The target is small ribosomal subunit protein bS18 from Chlamydia trachomatis serovar L2.

Target sequence: MNRPVHNEHRRKRFAKKCPFVSAGWKTIDYKDVTTLKRFITERGKILPRRITGVSSRFQALLAQAVKRARHVGLLPFVGED

Starting minibinder sequence: SNGNPDEFGVEDLLQIPEDMALELAREIRDGRGEDFEQAVRDAVNDREWRLARRRLRELQRELQENDYSDEEKVAVFRRYMRKIVRDVERARAQ

Modelled complex:
């Protein structure tokens, strides 16, 4: 009859856990430094999407917001540090 | 990477913000660490990856075998990130 076979049960991949999408955000405010700092290192490097789970769309918005924050002096530029 | 000028290196593992470190620790404990492991793999060469992979497996086991508080999870995660960076730096010096 049916064999007792161990079907390798693929782990269900987590639904994408973009924190911005989950929170219902439409955009990212470059003046919201507290939020931006959650997605960058202390030296100001933007964390990759694989680490943060940020969607492709919000990664672009995040990069834009961080760039603007740097230009107005709210965040440091990523330097040689 | 999408042309971000903020290229992530292995040394940046030490500077992951606390909230993110906690989430990553939970993901690793639960067997959902594949994306993070790939980020580490992208930051190192093949020899260094073998060293880092071992530490990530040790981290997963430790998180699974212990019922750590959130603060303890972050501390354990950071301890293993320091081990990875140390192993990689030592390999690069040889």
């Amino acid at each position: 009859m049916n064999r007792p076979v161990h079907n390798e049960h693929r782990r269900k991949r987590f639904a994408k856990k973009c924190p911005f999408v989950s929170a219902g955000w439409k955009t990212i405010d470059y003046k919201d430094v507290t939020t931006l700092k959650r997605f960058i290192t202390e030296r100001g490097k933007i964390l990759p999407r694989r680490i943060t789970g940020v969607s492709s769309r919000f990664q672009a918005l995040l990069a834009q917001a961080v760039k603007r924050a740097r230009h107005v002096g709210l965040l440091p530029f990523v330097g040689e540090d | 990477s999408n042309g971000n000028p903020d290229e992530f290196g292995v040394e940046d593992l030490l500077q992951i913000p606390e909230d993110m470190a906690l989430e990553l620790a939970r993901e690793i404990r639960d067997g959902r660490g594949e994306d993070f492991e790939q980020a580490v793999r992208d930051a190192v060469n093949d020899r260094e990856w073998r060293l880092a992979r071992r530490r990530l497996r040790e981290l997963q086991r430790e998180l699974q075998e212990n019922d750590y508080s959130d603060e303890e999870k972050v501390a354990v995660f950071r301890r293993y990130m320091r081990k990875i960076v140390r192993d990689v730096e030592r390999a690069r010096a040889q």

Nothing here rests on binding measurements; every structure and every effect is a prediction.

## Variant 1: Tyrosine at position 15

The binder mutation Q15->Y moved predicted affinity up. In the binder's first helix, Q15 had rested against target residues T41, E42 and R43, with a hydrogen bond to the backbone of the last. The tyrosine stayed against target R43, while its main chain formed a hydrogen bond with that of target E42. Binder R78 also gained a salt bridge to target E42. The aromatic ring may have settled this target loop in a position that allowed both new interactions. This variant became the incumbent, the design on which subsequent mutations were made.

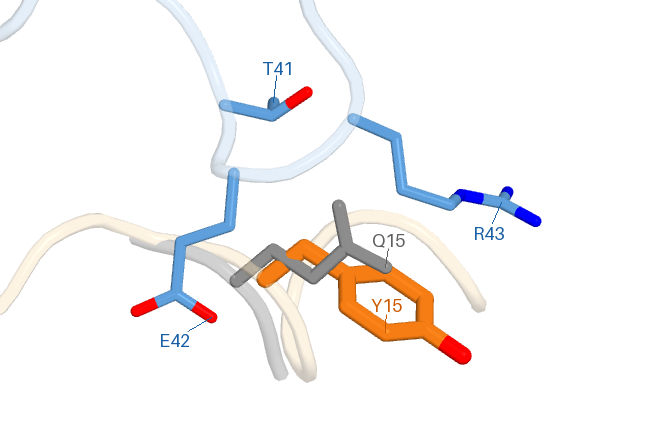
Q15->Y beside target T41, E42 and R43, with the old side chain in gray, the new one in orange and target residues in blue. Each close-up shows one of several predicted models, with close polar atoms joined by dashes; the text counts only contacts that most of the models share.

## Variant 2: Aspartate at position 15

In this binder, Y15->D reduced predicted binding. The aspartate made hydrogen bonds to target T41 and to the backbone of target E42 and R43, but it also placed a negative charge near the E42 carboxylate. The salt bridge from binder R78 disappeared. Repulsion and the lost bridge probably outweighed the new hydrogen bonds, and the incumbent kept Y15.

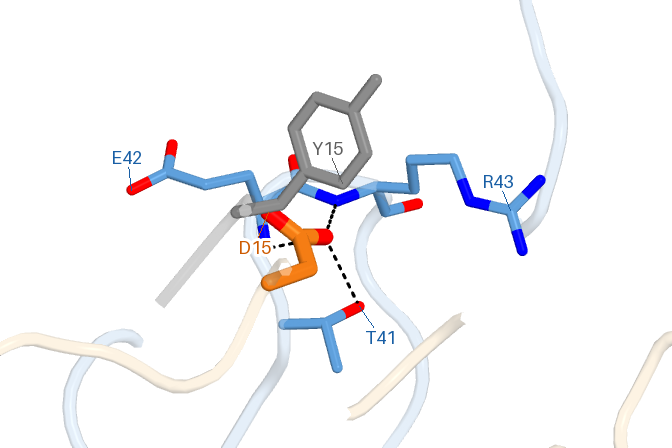
Y15->D with target residues T41, E42 and R43.

## Variant 3: Asparagine at position 78

Next came R78->N, in the binder's fifth helix. Computed affinity for the target worsened. Arginine had reached target E42 to form a salt bridge, whereas the shorter, neutral asparagine found no lasting partner. Binder E27 also lost its bridge to target K16. The result suggested that a long, positive side chain was useful here, and R78 was retained.

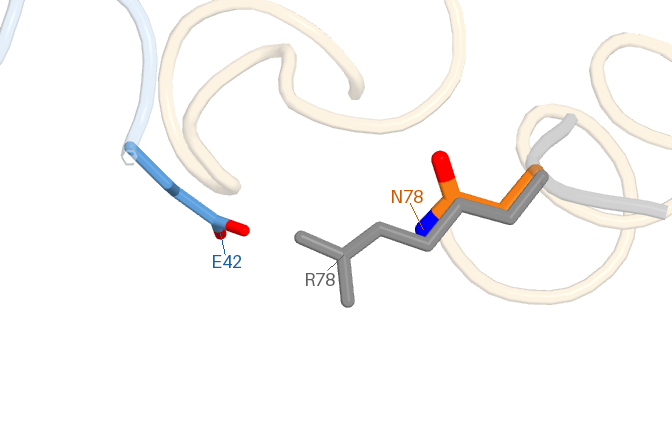
R78->N with target residue E42.

## Variant 4: Arginine at position 15

The mutation Y15->R registered a fall in predicted affinity. Arginine preserved the main-chain hydrogen bond to target E42 and added a salt bridge to the same residue. However, it lay near the positive target R43, and binder R78 again lost its bridge. Because the target loop carried opposite charges side by side, either charge at binder position 15 met a like neighbor. This may explain the advantage of the neutral tyrosine, which stayed.

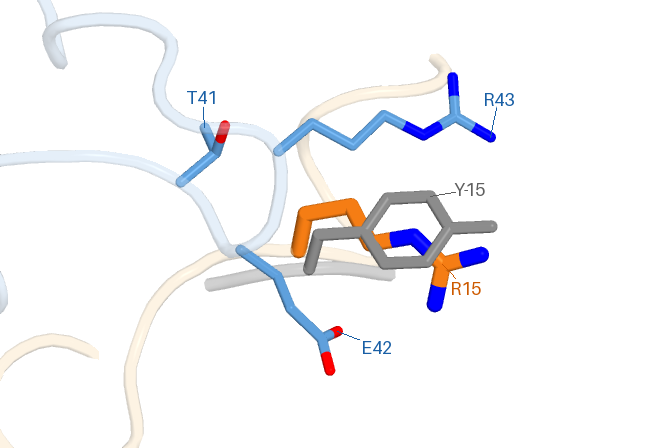
Y15->R alongside target T41, E42 and R43.

## Variant 5: Glutamate at position 17

In the loop after the binder's first helix, P17->E weakened modelled binding. Proline had nestled against the hydrophobic target residues I40 and L47. Glutamate lay against target K37 instead, and binder M20 lost contact with target I51. A carboxylate was plausibly a poor match for the nonpolar patch that proline had covered. The incumbent was unchanged.

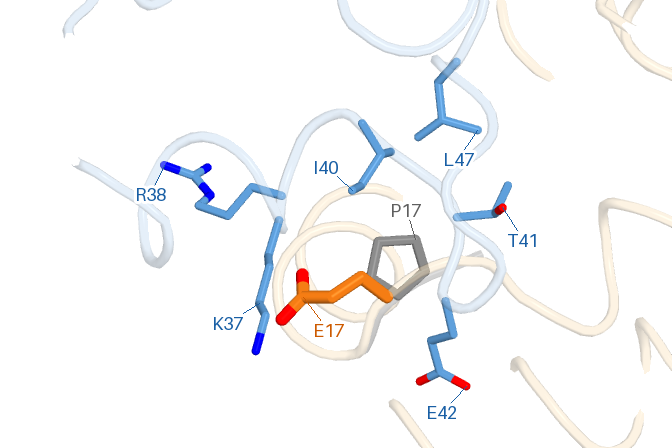
P17->E among target K37, R38, I40, T41, E42 and L47.

## Variant 6: Histidine at position 16

The next mutation was I16->H. Predicted affinity worsened sharply. Isoleucine, in the same binder loop, had only grazed target E42 and L47, yet with histidine the complex could no longer be modelled reliably. Such slight contacts did not explain so large an effect. One possibility is that the isoleucine supported the shape of the binder's own loop. I16 was kept.

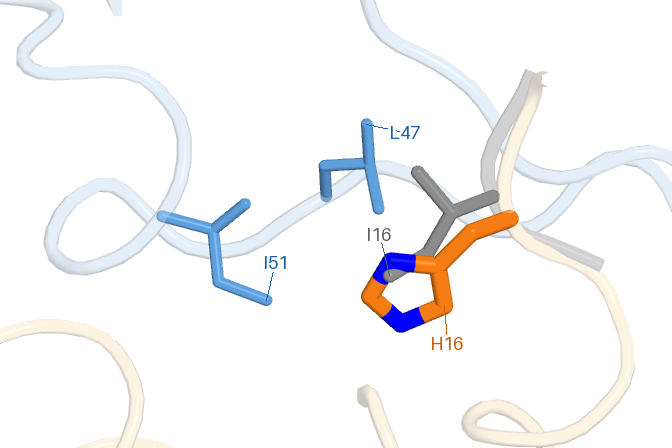
I16->H with target residues L47 and I51.

## Variant 7: Positions 24, 38 and 83

The binder mutations L24->N, Q38->A and K83->L together moved predicted affinity slightly up. In the second helix, L24 had leaned on target I51. Asparagine replaced that nonpolar contact with hydrogen bonds to the I51 backbone and to target K16, as an amide can both donate and accept. In the third helix, A38 touched target R50 as glutamine had, while neither residue at binder position 83 steadily engaged the target.

Elsewhere, binder D6 gained a salt bridge to target R70 and binder A39 gained contact with target R50, although binder M20 parted from target I51. The new hydrogen bonds were a plausible source of the small gain, but no mutation was tested alone. All three passed into the new incumbent.

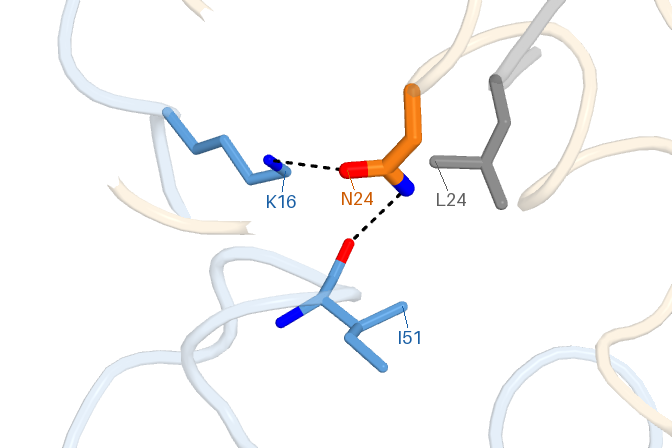
L24->N with target residues K16 and I51.

## Variant 8: Valine at position 17

In this binder, P17->V left predicted binding about the same. Valine exchanged proline's contacts with target I40 and L47 for one with target R38. Binder S1 picked up hydrogen bonds to target E80, while several interactions lapsed, including the bridge from binder E27 to target K16. Since valine gave up proline's contacts at little net cost, the earlier penalty for glutamate probably owed more to its charge than to the removal of proline. The incumbent retained P17.

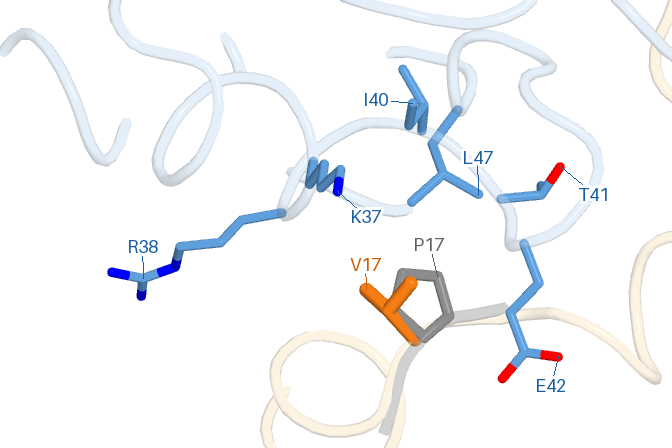
P17->V among target K37, R38, I40, T41, E42 and L47.

## Variant 9: Aspartate at position 39

A39->D followed, in the binder's third helix. Computed affinity dropped steeply, and no dependable bound arrangement emerged. Alanine had fitted against target R50 and I51. A nearby arginine can make an acid look attractive, but aspartate is larger than alanine and costly to strip of water. Crowding and burial of charge beside target I51 were therefore likely causes, and A39 stayed.

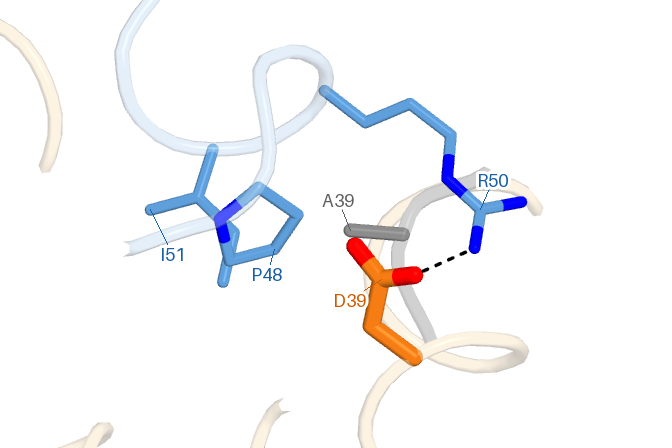
A39->D with target residues P48, R50 and I51.

## Variant 10: Serine at position 19

The mutation D19->S registered a rise in predicted affinity. Aspartate, in the binder's second helix, had formed a salt bridge with target R38, which serine hardly reached. No compensating interaction appeared, so the contacts did not account for the gain. A salt bridge does not always repay the cost of desolvating and ordering its partners, and that may have applied here. The S19 variant became the incumbent.

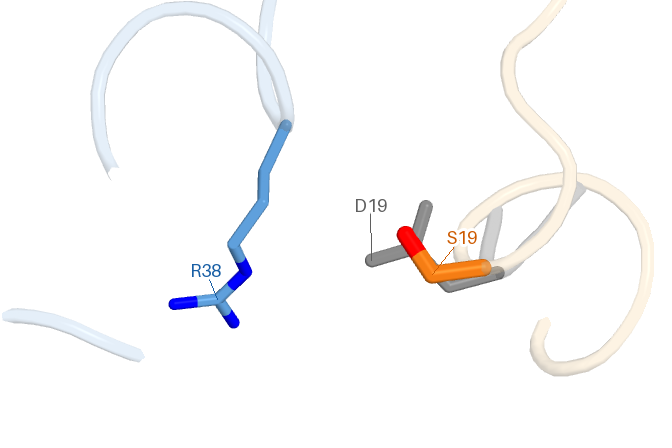
D19->S with target residue R38.

## Variant 11: Positions 24, 32 and 38

In this binder, the combination of N24->L, R32->Y and A38->M did not appreciably alter modelled binding. Leucine surrendered asparagine's hydrogen bonds and returned to nonpolar contact with target I51. In the third helix, Y32 reached target R11 and F14, where arginine had made no stable contact, and M38 took alanine's place against target R50.

Binder E23 gained a bridge to target K16, but binder M20 lost target F39 and L47, and binder D35 lost target R50. Gains and losses may have cancelled, although the individual effects could not be separated. None of these mutations was carried forward.

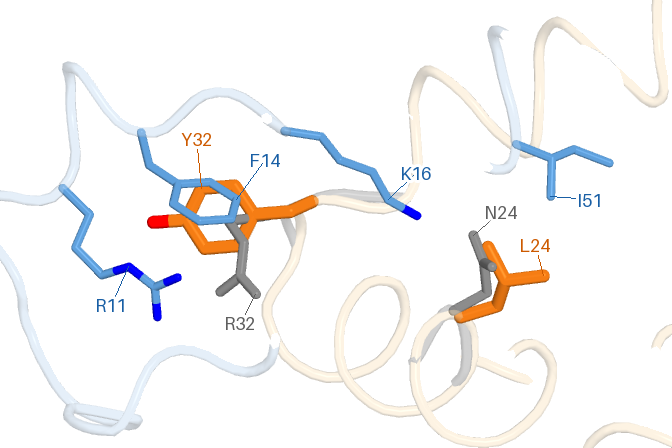
N24->L and R32->Y with target R11, F14, K16 and I51, the old binder superimposed on the new pose.

## Variant 12: Aspartate at position 7

Next was E7->D, in the binder's N-terminal loop. Predicted affinity for the target was essentially maintained. Both residues formed a hydrogen bond to target K45 through their backbone, which presumably made side-chain length unimportant. New contacts elsewhere, including those of binder G31 and R32 with target K12, brought no evident benefit. The incumbent kept E7.

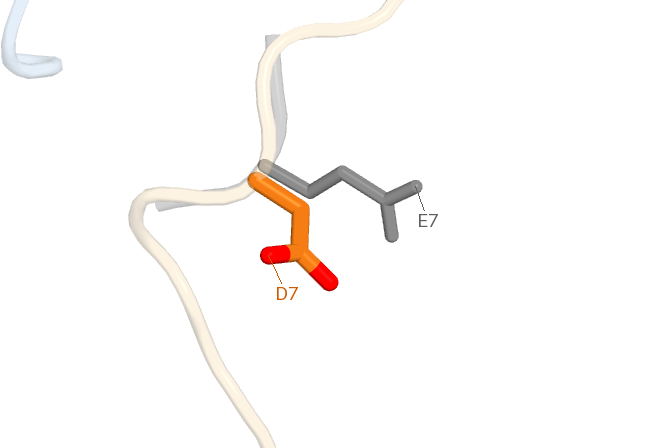
E7->D, with no target residue near enough to be drawn.

## Variant 13: Positions 6, 8 and 17

Together, the binder loop mutations D6->W, F8->M and P17->I sent predicted affinity far down. Beforehand, D6 had paired with target R70, F8 had lain against target P48 and I51, and P17 had covered target I40 and L47. Afterward, the binder could not be placed on the target with confidence. Disturbing a salt bridge and both hydrophobic contacts at once may have removed too much support, but no single mutation could be blamed. The incumbent stood.

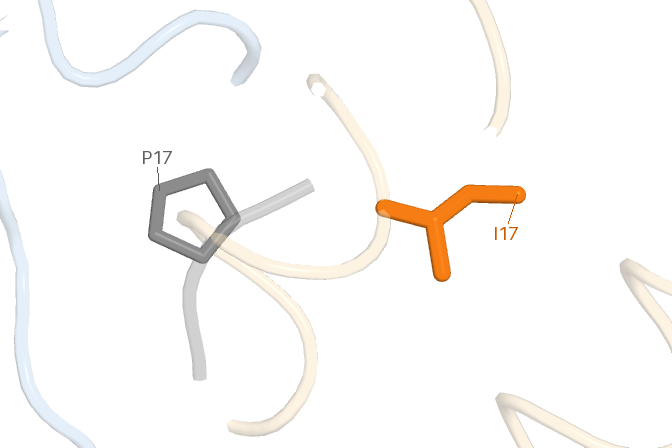
P17->I, with the old binder superimposed on the new pose and no target residue near enough to be drawn.

## Variant 14: Positions 5, 19 and 37

In this binder, P5->G, S19->E and E37->Y jointly reduced predicted binding. Glycine lost the backbone hydrogen bond that P5 had made to target K45, perhaps by loosening the N-terminal loop. E19 restored the salt bridge to target R38 that serine lacked, while position 37 in the third helix had no steady partner before or after. Binder P17 also lost contact with target I40. An acid at position 19 again accompanied the poorer prediction, though this time its effect was not isolated. The variant was set aside.

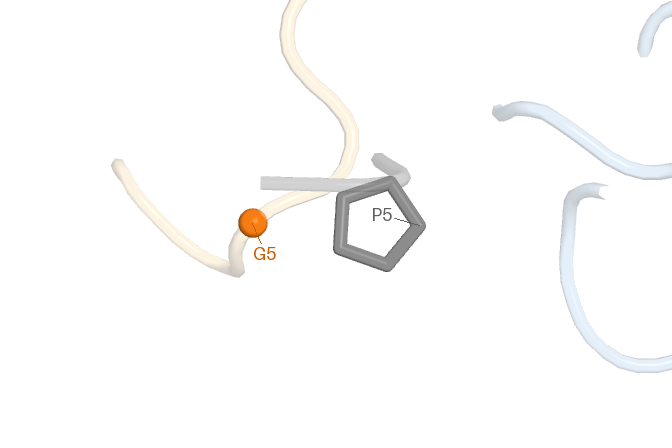
P5->G, with the old binder overlaid on the new pose and no target residue within drawing distance.

## Variant 15: Positions 5, 6 and 12

P5->F, D6->Q and D12->E were introduced into the binder together. Computed affinity for the target worsened. In the first helix, E12 kept aspartate's salt bridge to target K45 and added a bridge to target R43 and a hydrogen bond to target T41. In the preceding loop, however, F5 lost the backbone bond to target K45, and Q6 lost the bridge to target R70. Binder M20 also left target F39. These losses apparently outweighed the richer contacts at position 12, and the incumbent remained.

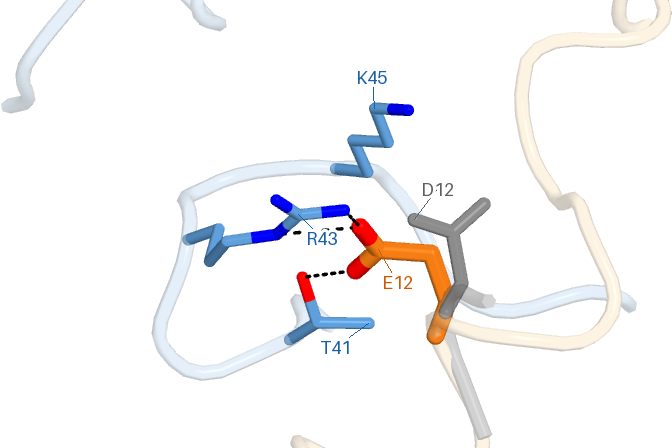
D12->E with target residues T41, R43 and K45.

## The resulting design

The best design was variant 10, which carried Q15->Y, D19->S, L24->N, Q38->A and K83->L. Its predicted binding was far better than that of the starting design, and its interface was modelled with confidence.

Final sequence: SNGNPDEFGVEDLLYIPESMALENAREIRDGRGEDFEAAVRDAVNDREWRLARRRLRELQRELQENDYSDEEKVAVFRRYMRLIVRDVERARAQ

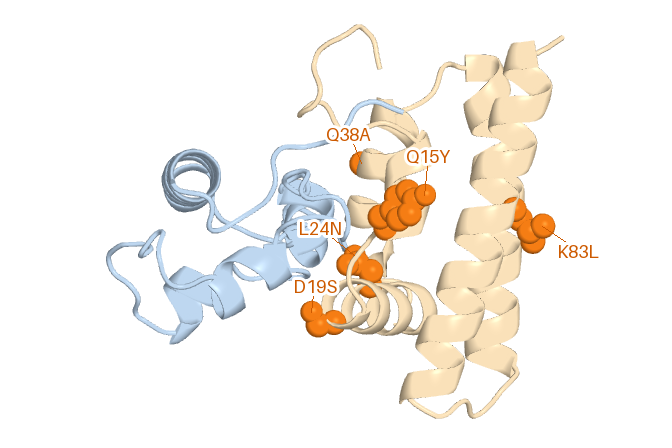
The whole final complex, with the target in pale blue, the binder in pale orange and side chains that differ from the start as orange spheres.

The predictions favored a binder that covered the target's nonpolar surface, formed by F39, I40, L47, P48 and I51, with hydrophobic side chains: F8, P17, M20, F36 and the small A39. At the target's E42 and R43, they favored a neutral aromatic residue at binder position 15, supported by a long, positive R78. Binder acids D6, D12, E27 and D42 paired with target R70, K45, K16 and R50, respectively, although none was tested alone. Serine was preferred to aspartate at binder position 19, whereas the case for a hydrogen-bonding asparagine at 24 was tentative. Valine at 17 and aspartate at 7 were tolerated.

The binder changes to avoid, according to the predictions, were either charge at position 15, an acid at 17 or 39, histidine in place of I16 and asparagine in place of R78. Combined mutations that disturbed P5, D6 or F8 were also disfavored. Although the target site was rich in basic residues, no variant that added an acid improved predicted binding.